Mutating a minibinder against a GYD domain-containing protein

Our target is a GYD domain-containing protein, with this sequence: MGTYILISKLTPDGRKTIKERPGRIKEVDMELEKMGVKVLEQYATLGPYDFVNIVEAPDNETIGKVSVDLCSRGTVEIMTLAAISVDRFISALKSGKKSKPMSKPKKAKAAKPKSKRKR

The minibinder starts as: GIVNFAIAVHPKDKKKKDAEVFVKEFTKEEFEKYISSKKFLKYLEELEKRAKKNGYRVLLAFN

Backbone model:
């Protein structure tokens, strides 16, 4: 089970559809649920994108198939990003620093190697 | 290669309707420098603290 951010831009056909049938937005949400993608949040946005969705899906394959299916309809373009919570990301960064002890007695990848990383 | 990066701040409370999503494109080299910097880590820590206090979740994502 993973969390994903879908950043979407409507095509001209998609904008026409939404203008004529705004209820279509909820119909698509229900279609996603039937395909195993749970919509946690949905926002209409201002700027270069039209919608941002935060969703859950079982795996990358499922969300990828859904994205292809939605995009193939010609109404939307979707950028799909796998997401993690910031607290987990911070923990991962700190754990990596810990697993490469530092004072850097050995020039390995450390959180803040003096030289290098080369390392 | 291009890395698409996003940070989303969204409310835990379903009655709230506000969210912010920031999206940026990086080259792979730029991305690696950005996410490994102390400035970025400090920014994330402060953002998470403020978000948690105010009832928000913070997600980050990239491809």
């Amino acid at each position: 089970m993973g969390t994903y951010i879908l950043i979407s831009k409507l095509t001209p056909d998609g904008r026409k559809t939404i203008k004529e049938r705004p209820g279509r937005i909820k119909e698509v949400d229900m279609e996603l649920e039937k395909m195993g993608v749970k919509v946690l949040e949905q926002y209409a946005t201002l700027g270069p994108y039209d919608f941002v969705n935060i969703v859950e899906a079982p795996d990358n394959e499922t969300i990828g198939k859904v994205s292809v299916d939605l995009c193939s309809r010609g109404t939307v373009e979707i950028m799909t990003l796998a997401a993690i919570s910031v607290d987990r990301f911070i923990s991962a960064l700190k754990s990596g620093k810990k697993s490469k002890p530092m004072s850097k007695p050995k020039k390995a990848k450390a959180a803040k190697p003096k030289s290098k990383r080369k390392r | 290669g291009i890395v698409n990066f996003a940070i989303a701040v969204h409310p835990k409370d379903k009655k709230k309707k506000d969210a912010e999503v920031f999206v940026k494109e990086f080259t792979k080299e730029e991305f690696e420098k950005y996410i490994s910097s102390k400035k970025f880590l400090k920014y994330l820590e402060e953002l998470e603290k403020r978000a948690k206090k105010n009832g928000y979740r913070v997600l980050l994502a990239f491809n």

Every structure and effect here comes from comparing computer-predicted interfaces, and nothing is measured.

We begin with K38→E + A61→S. Binder K38, in helix 2, has no steady partner, while A61, in strand 3, rests against target I5, L81 and A83. Variant versus parent, the starting design: a large predicted advantage to the parent. No reliable pose emerges. A hydroxyl may be unwelcome among those nonpolar residues, but the charge reversal could also be responsible.

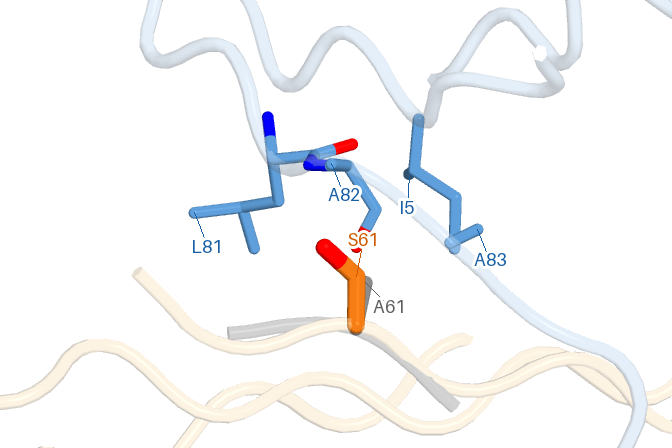
A61→S overlaid on the earlier pose near target I5, L81, A82 and A83, with the old side chain gray, the new orange and the target blue. Each close-up shows one of several predicted models, with close polar atoms joined by dashes; some don't hold up in repeat predictions, and the text doesn't count them.

Next is K17→R, at a loop lysine that only grazes target Y43. Carrying it, the binder is predicted to match the parent, which we keep. The pose shifts, binder R17 and A19 form backbone hydrogen bonds with Y43, and binder L59 leaves target I54. The gains and loss may cancel.

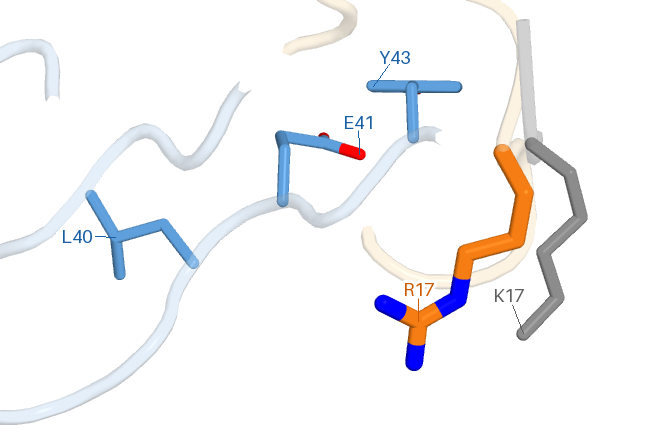
K17→R near target L40, E41 and Y43, with the old binder overlaid on the new pose.

Now take K14→M + L44→R. The binder's loop K14 hydrogen-bonds to the backbone of target L40, and L44, in helix 2, lies against target V86, F89 and I90. The verdict is probably a far worse binder, with no trustworthy pose. Charge in that greasy patch seems costly, though methionine also lacks lysine's side-chain donor.

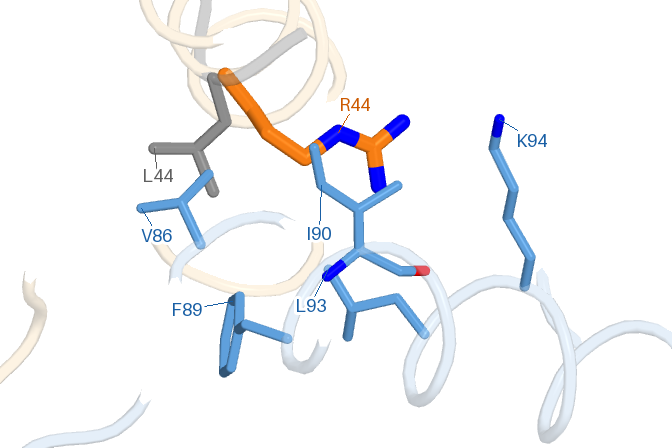
L44→R overlaid on the earlier pose near target V86, F89 and I90.

A19→G changes a loop alanine touching target Y43. Swap it in and predicted binding strengthens, so this becomes the parent. In a shifted pose, G19 makes a backbone hydrogen bond with Y43. Binder V21 also reaches Y43 and H10 reaches target L40, although binder D18 nears the like-charged target E41. Glycine's flexibility may help the loop settle.

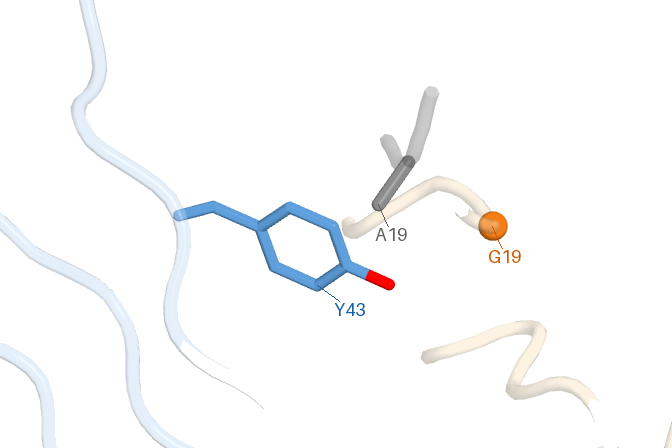
A19→G beside target Y43.

In L41→V + F62→W, the helix 2 leucine touches target I90, and the strand 3 phenylalanine brushes target L81, A82 and F89. My read is probably no real difference in affinity, so neither stays. V41 meets target L93, W62 leans on F89, and binder H10 loses target L40. This looks like an even trade of nonpolar contacts.

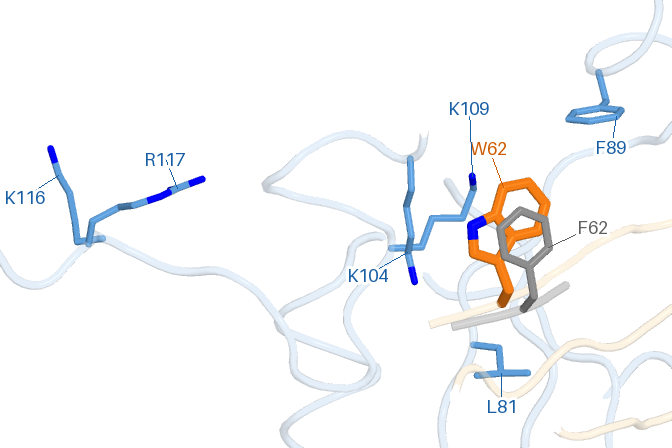
F62→W with target residues including L81 and F89.

E48→I replaces a helix 2 glutamate pressed against the target's equally negative D87. Against the parent, predicted binding is a tie. I48 touches target V86 and the pose moves, adding contacts with target T3, I84 and K94. But binder V58 loses its backbone hydrogen bond and packing with V86, perhaps offsetting the relief from repulsion.

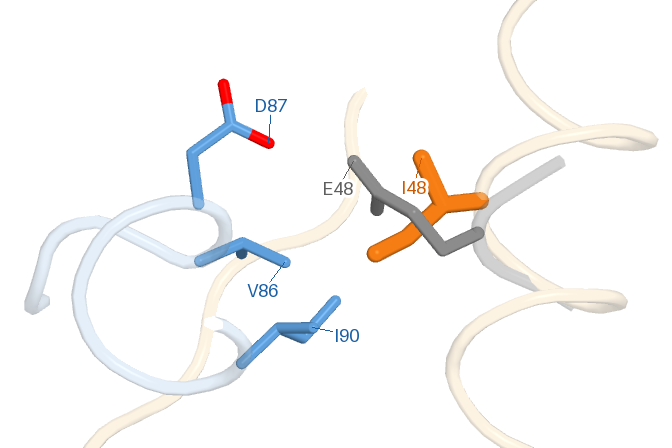
E48→I near target V86, D87 and I90.

The next step is H10→Y + L44→R. Binder H10, in strand 1, contacts target L40, E41 and I54, hydrogen-bonding to E41, while L44 covers target V86, F89 and I90. With both mutations, the predicted interaction is weaker than the parent's, and the pose is uncertain. Arginine is again a suspect, but we cannot judge the tyrosine separately.

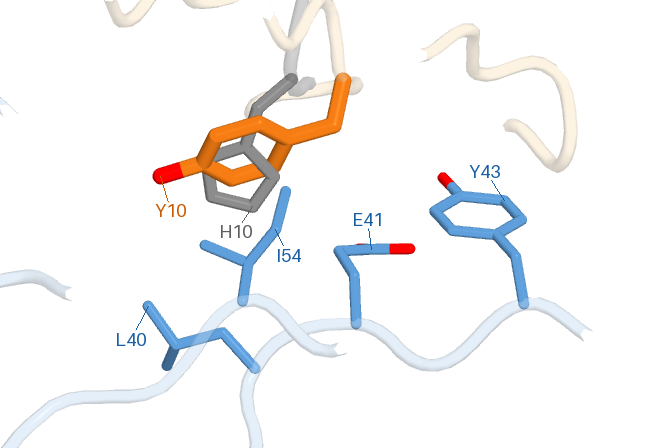
H10→Y near target L40, E41, Y43 and I54.

A61→W revisits the alanine nestled against target I5, L81 and A83. This is probably a much poorer binder, and no dependable pose appears. The likely reason is that a site fitting a methyl group has no room for an indole ring.

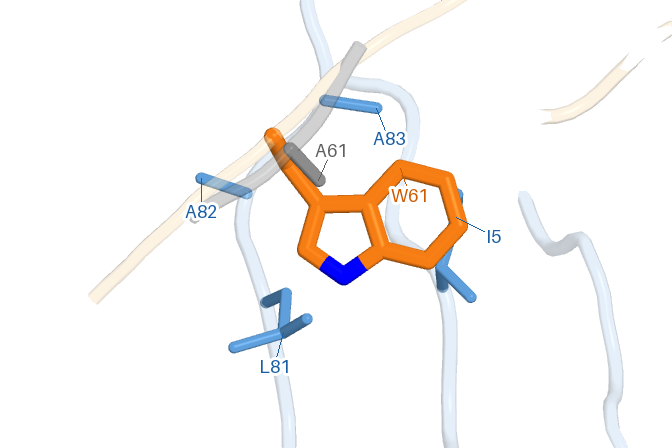
A61→W overlaid on the earlier pose near target I5, L81, A82 and A83.

Consider E48→D + L60→V. Binder E48 abuts target D87, and L60, in strand 3, touches target I84 and F89, pairing its backbone with I84. Make both swaps and predicted binding is far stronger, giving a new parent. V60 keeps the backbone bond and contacts target V86 and F89. D48 touches V86, still near D87, which gains a salt bridge with binder K52. Valine suits strands, and the shorter acid may make way for K52, but this step cannot divide the credit.

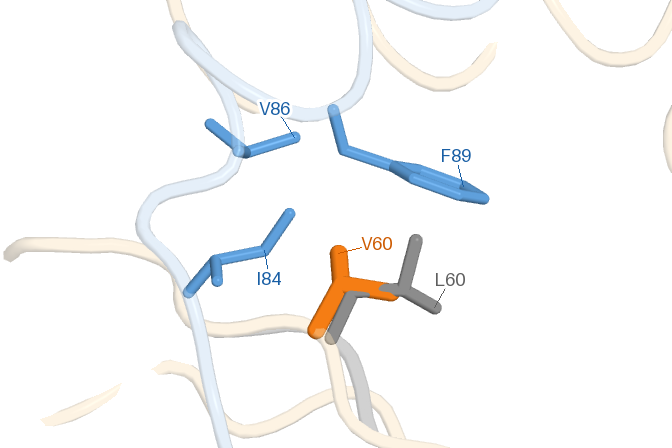
L60→V near target I84, V86 and F89.

N4→L alters a strand 1 asparagine resting on target M79. I read it as probably no change in affinity, and the parent stands. L4 adds target I7, Y49 and L81, and other binder residues gain contacts too. The extra packing leaves the tie unexplained.

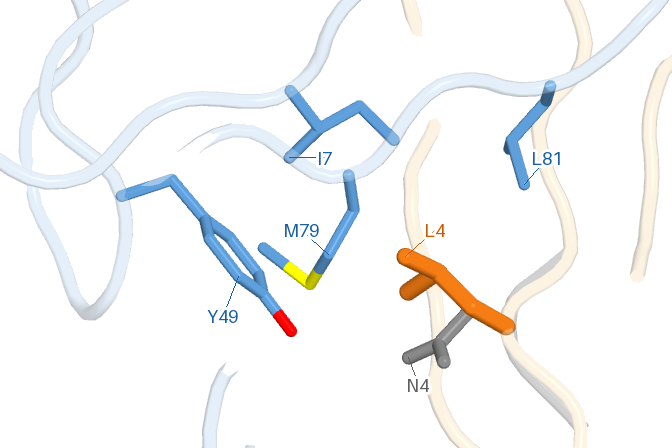
N4→L near target I7, Y49, M79 and L81, with the old binder overlaid on the new pose.

Then comes H10→F, at the histidine now lying against target E41 and I54. Here the predicted advantage goes to the variant, and we carry it forward. F10 keeps the same partners, while binder L59 gains target A83 and L41 loses target I90. A nonpolar ring may cover I54 better.

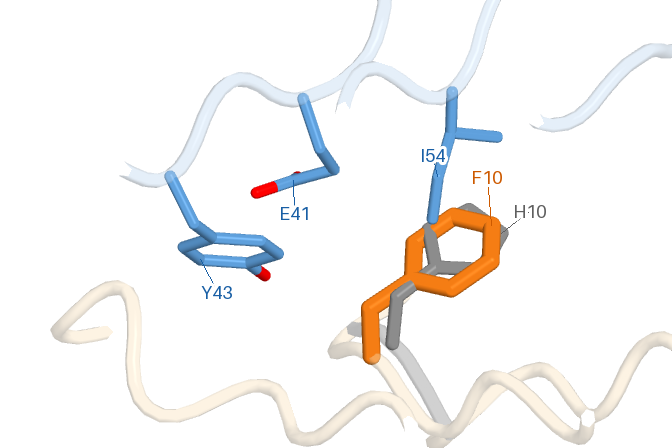
H10→F near target E41, Y43 and I54, with the old binder overlaid on the new pose.

We return to K17→R, with the loop lysine now lacking any lasting target contact. The modelled interaction equals the parent's, so lysine stays. The pose shifts, but arginine finds no steady partner either, which probably explains the tie.

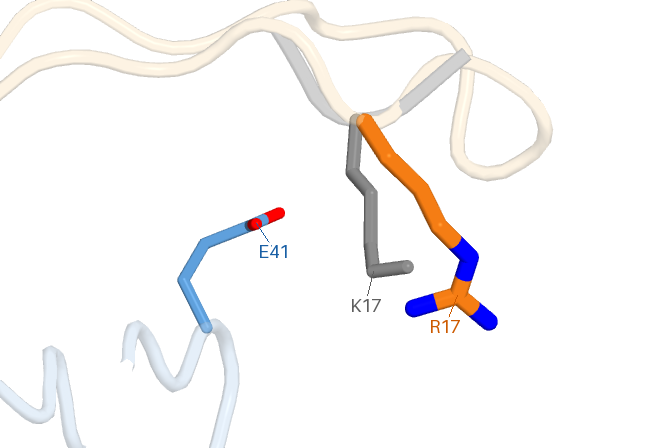
K17→R near target E41.

In N4→K + L41→P, binder N4 touches target M79, and L41 touches target L93 and K94. The result is probably a far worse binder. K4 keeps M79 and P41 keeps only L93, while new contacts form with target Y43 and Y49. Proline may distort helix 2, though the lysine's share is unknown.

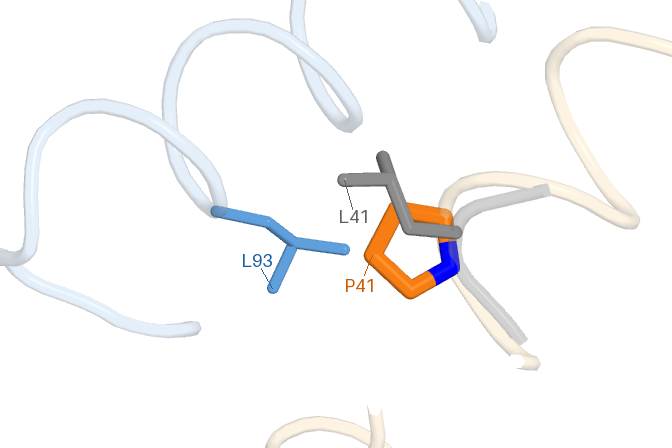
L41→P beside target L93, with the old binder overlaid on the new pose.

D48→K reverses the charge of a binder residue touching target V86 near D87. Put it in and the binder is expected to bind just like the parent, which remains. K48 contacts target V86, D87 and I90 and forms a salt bridge with D87, but binder K52 loses its own. One bridge seems simply to replace another.

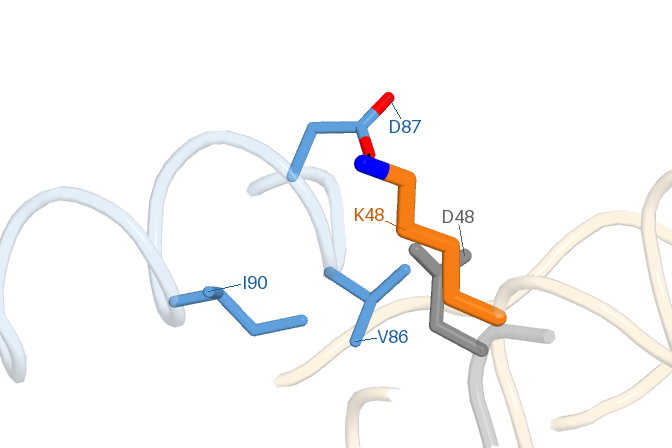
D48→K near target V86, D87 and I90.

V60→D changes the valine that pairs with target I84 and sits against V86 and F89. My read is probably a large loss in affinity. Those contacts persist, though binder I35 loses target L93. Burying a carboxylate against nonpolar side chains, away from water, is the likely cost.

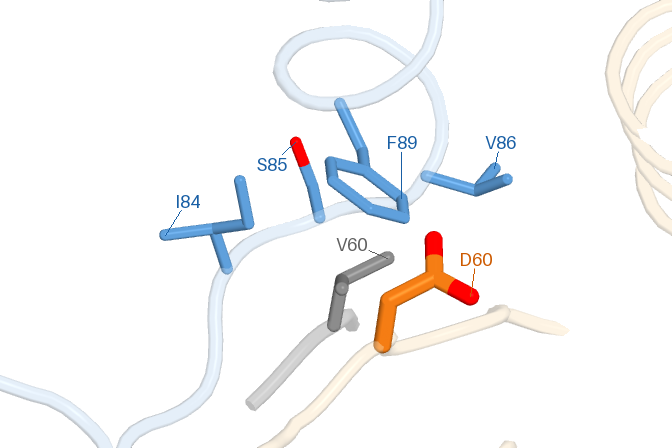
V60→D near target I84, S85, V86 and F89.

With A61→P, we are back at the alanine facing target I5, L81 and A83. The prediction heavily favors the parent. The pose shifts and P61 retains only L81. Binder F62 gains a backbone bond with target A82 but leaves F89. Proline's rigid ring and missing amide hydrogen probably disturb the strand.

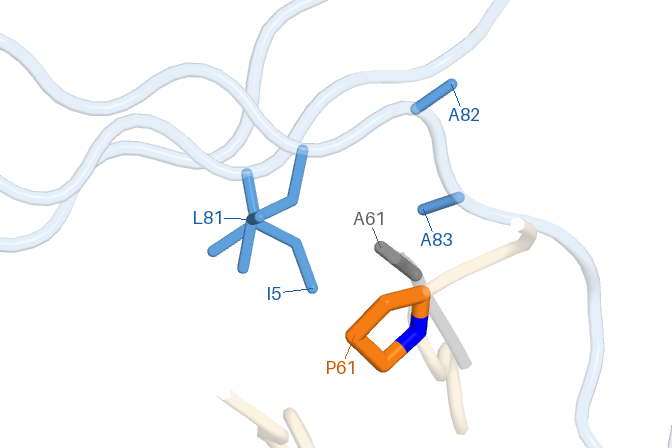
A61→P near target I5, L81, A82 and A83.

V60→L restores the original leucine where valine meets target I84, V86 and F89. Carrying it, the binder is predicted to bind more weakly. L60 keeps those partners, but binder F5 loses F89, and binder I35 and F40 lose target L93. The longer side chain may hold its neighbors off the target helix, suggesting that valine contributed to the earlier gain.

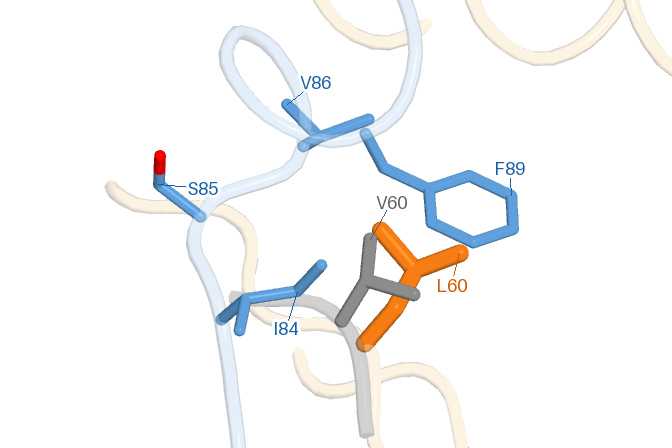
V60→L near target I84, S85, V86 and F89.

L59→I changes a strand 3 leucine touching target A83. This is probably neutral for binding, and leucine stays. In a shifted pose, I59 adds target I5 and binder D18 reaches target Y43. Either nonpolar isomer seems to serve.

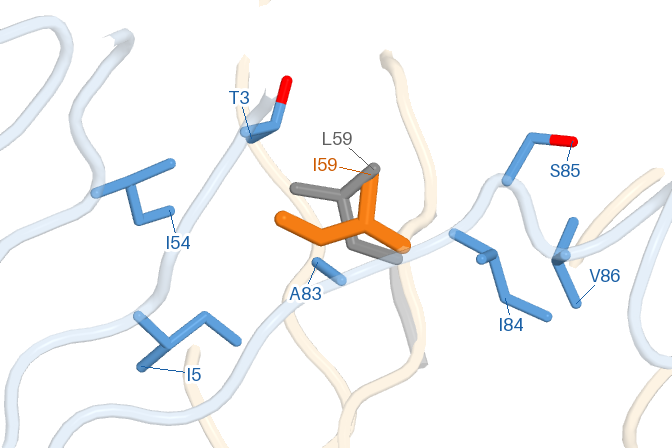
L59→I among target residues including T3, I5, I54 and A83.

The best design carries H10→F + A19→G + E48→D + L60→V and is predicted to bind far better than the start, with a confidently modelled interface: GIVNFAIAVFPKDKKKKDGEVFVKEFTKEEFEKYISSKKFLKYLEELDKRAKKNGYRVLVAFN

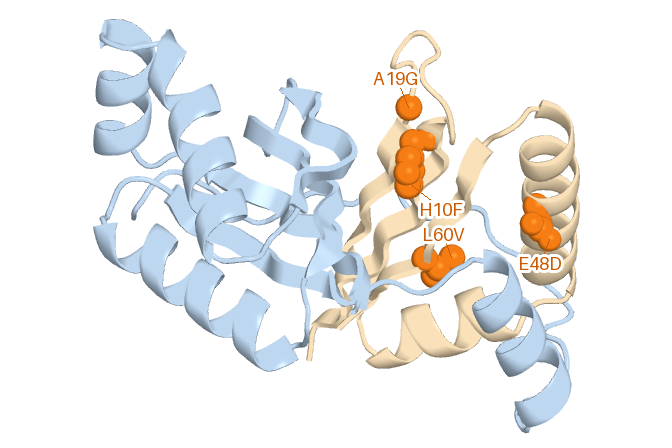
The final complex, target pale blue and binder pale orange, with side chains that differ from the start as orange spheres.

So what does this target want? The predictions favor a binder strand whose backbone pairs with target I84 and V86, through positions 60 and 58. Position 60 does best with a compact nonpolar valine against target V86 and F89, and position 61 with a little alanine against target I5, L81 and A83. Beside them, binder F40, L41 and L44 supply nonpolar cover for the target helix bearing F89, I90 and L93.

On the target's sheet, the predictions favor phenylalanine at binder position 10, over I54, and glycine at 19, beside Y43. Binder E45 and K52 offer complementary charges to target K94 and D87, while positions 17, 48 and 59 tolerate the alternatives tried.

The predictions argue against an acid or extra length at binder position 60, and bulk or proline at 61. Arginine at 44, proline at 41 and serine at 61 also look risky, although each appears only alongside another mutation.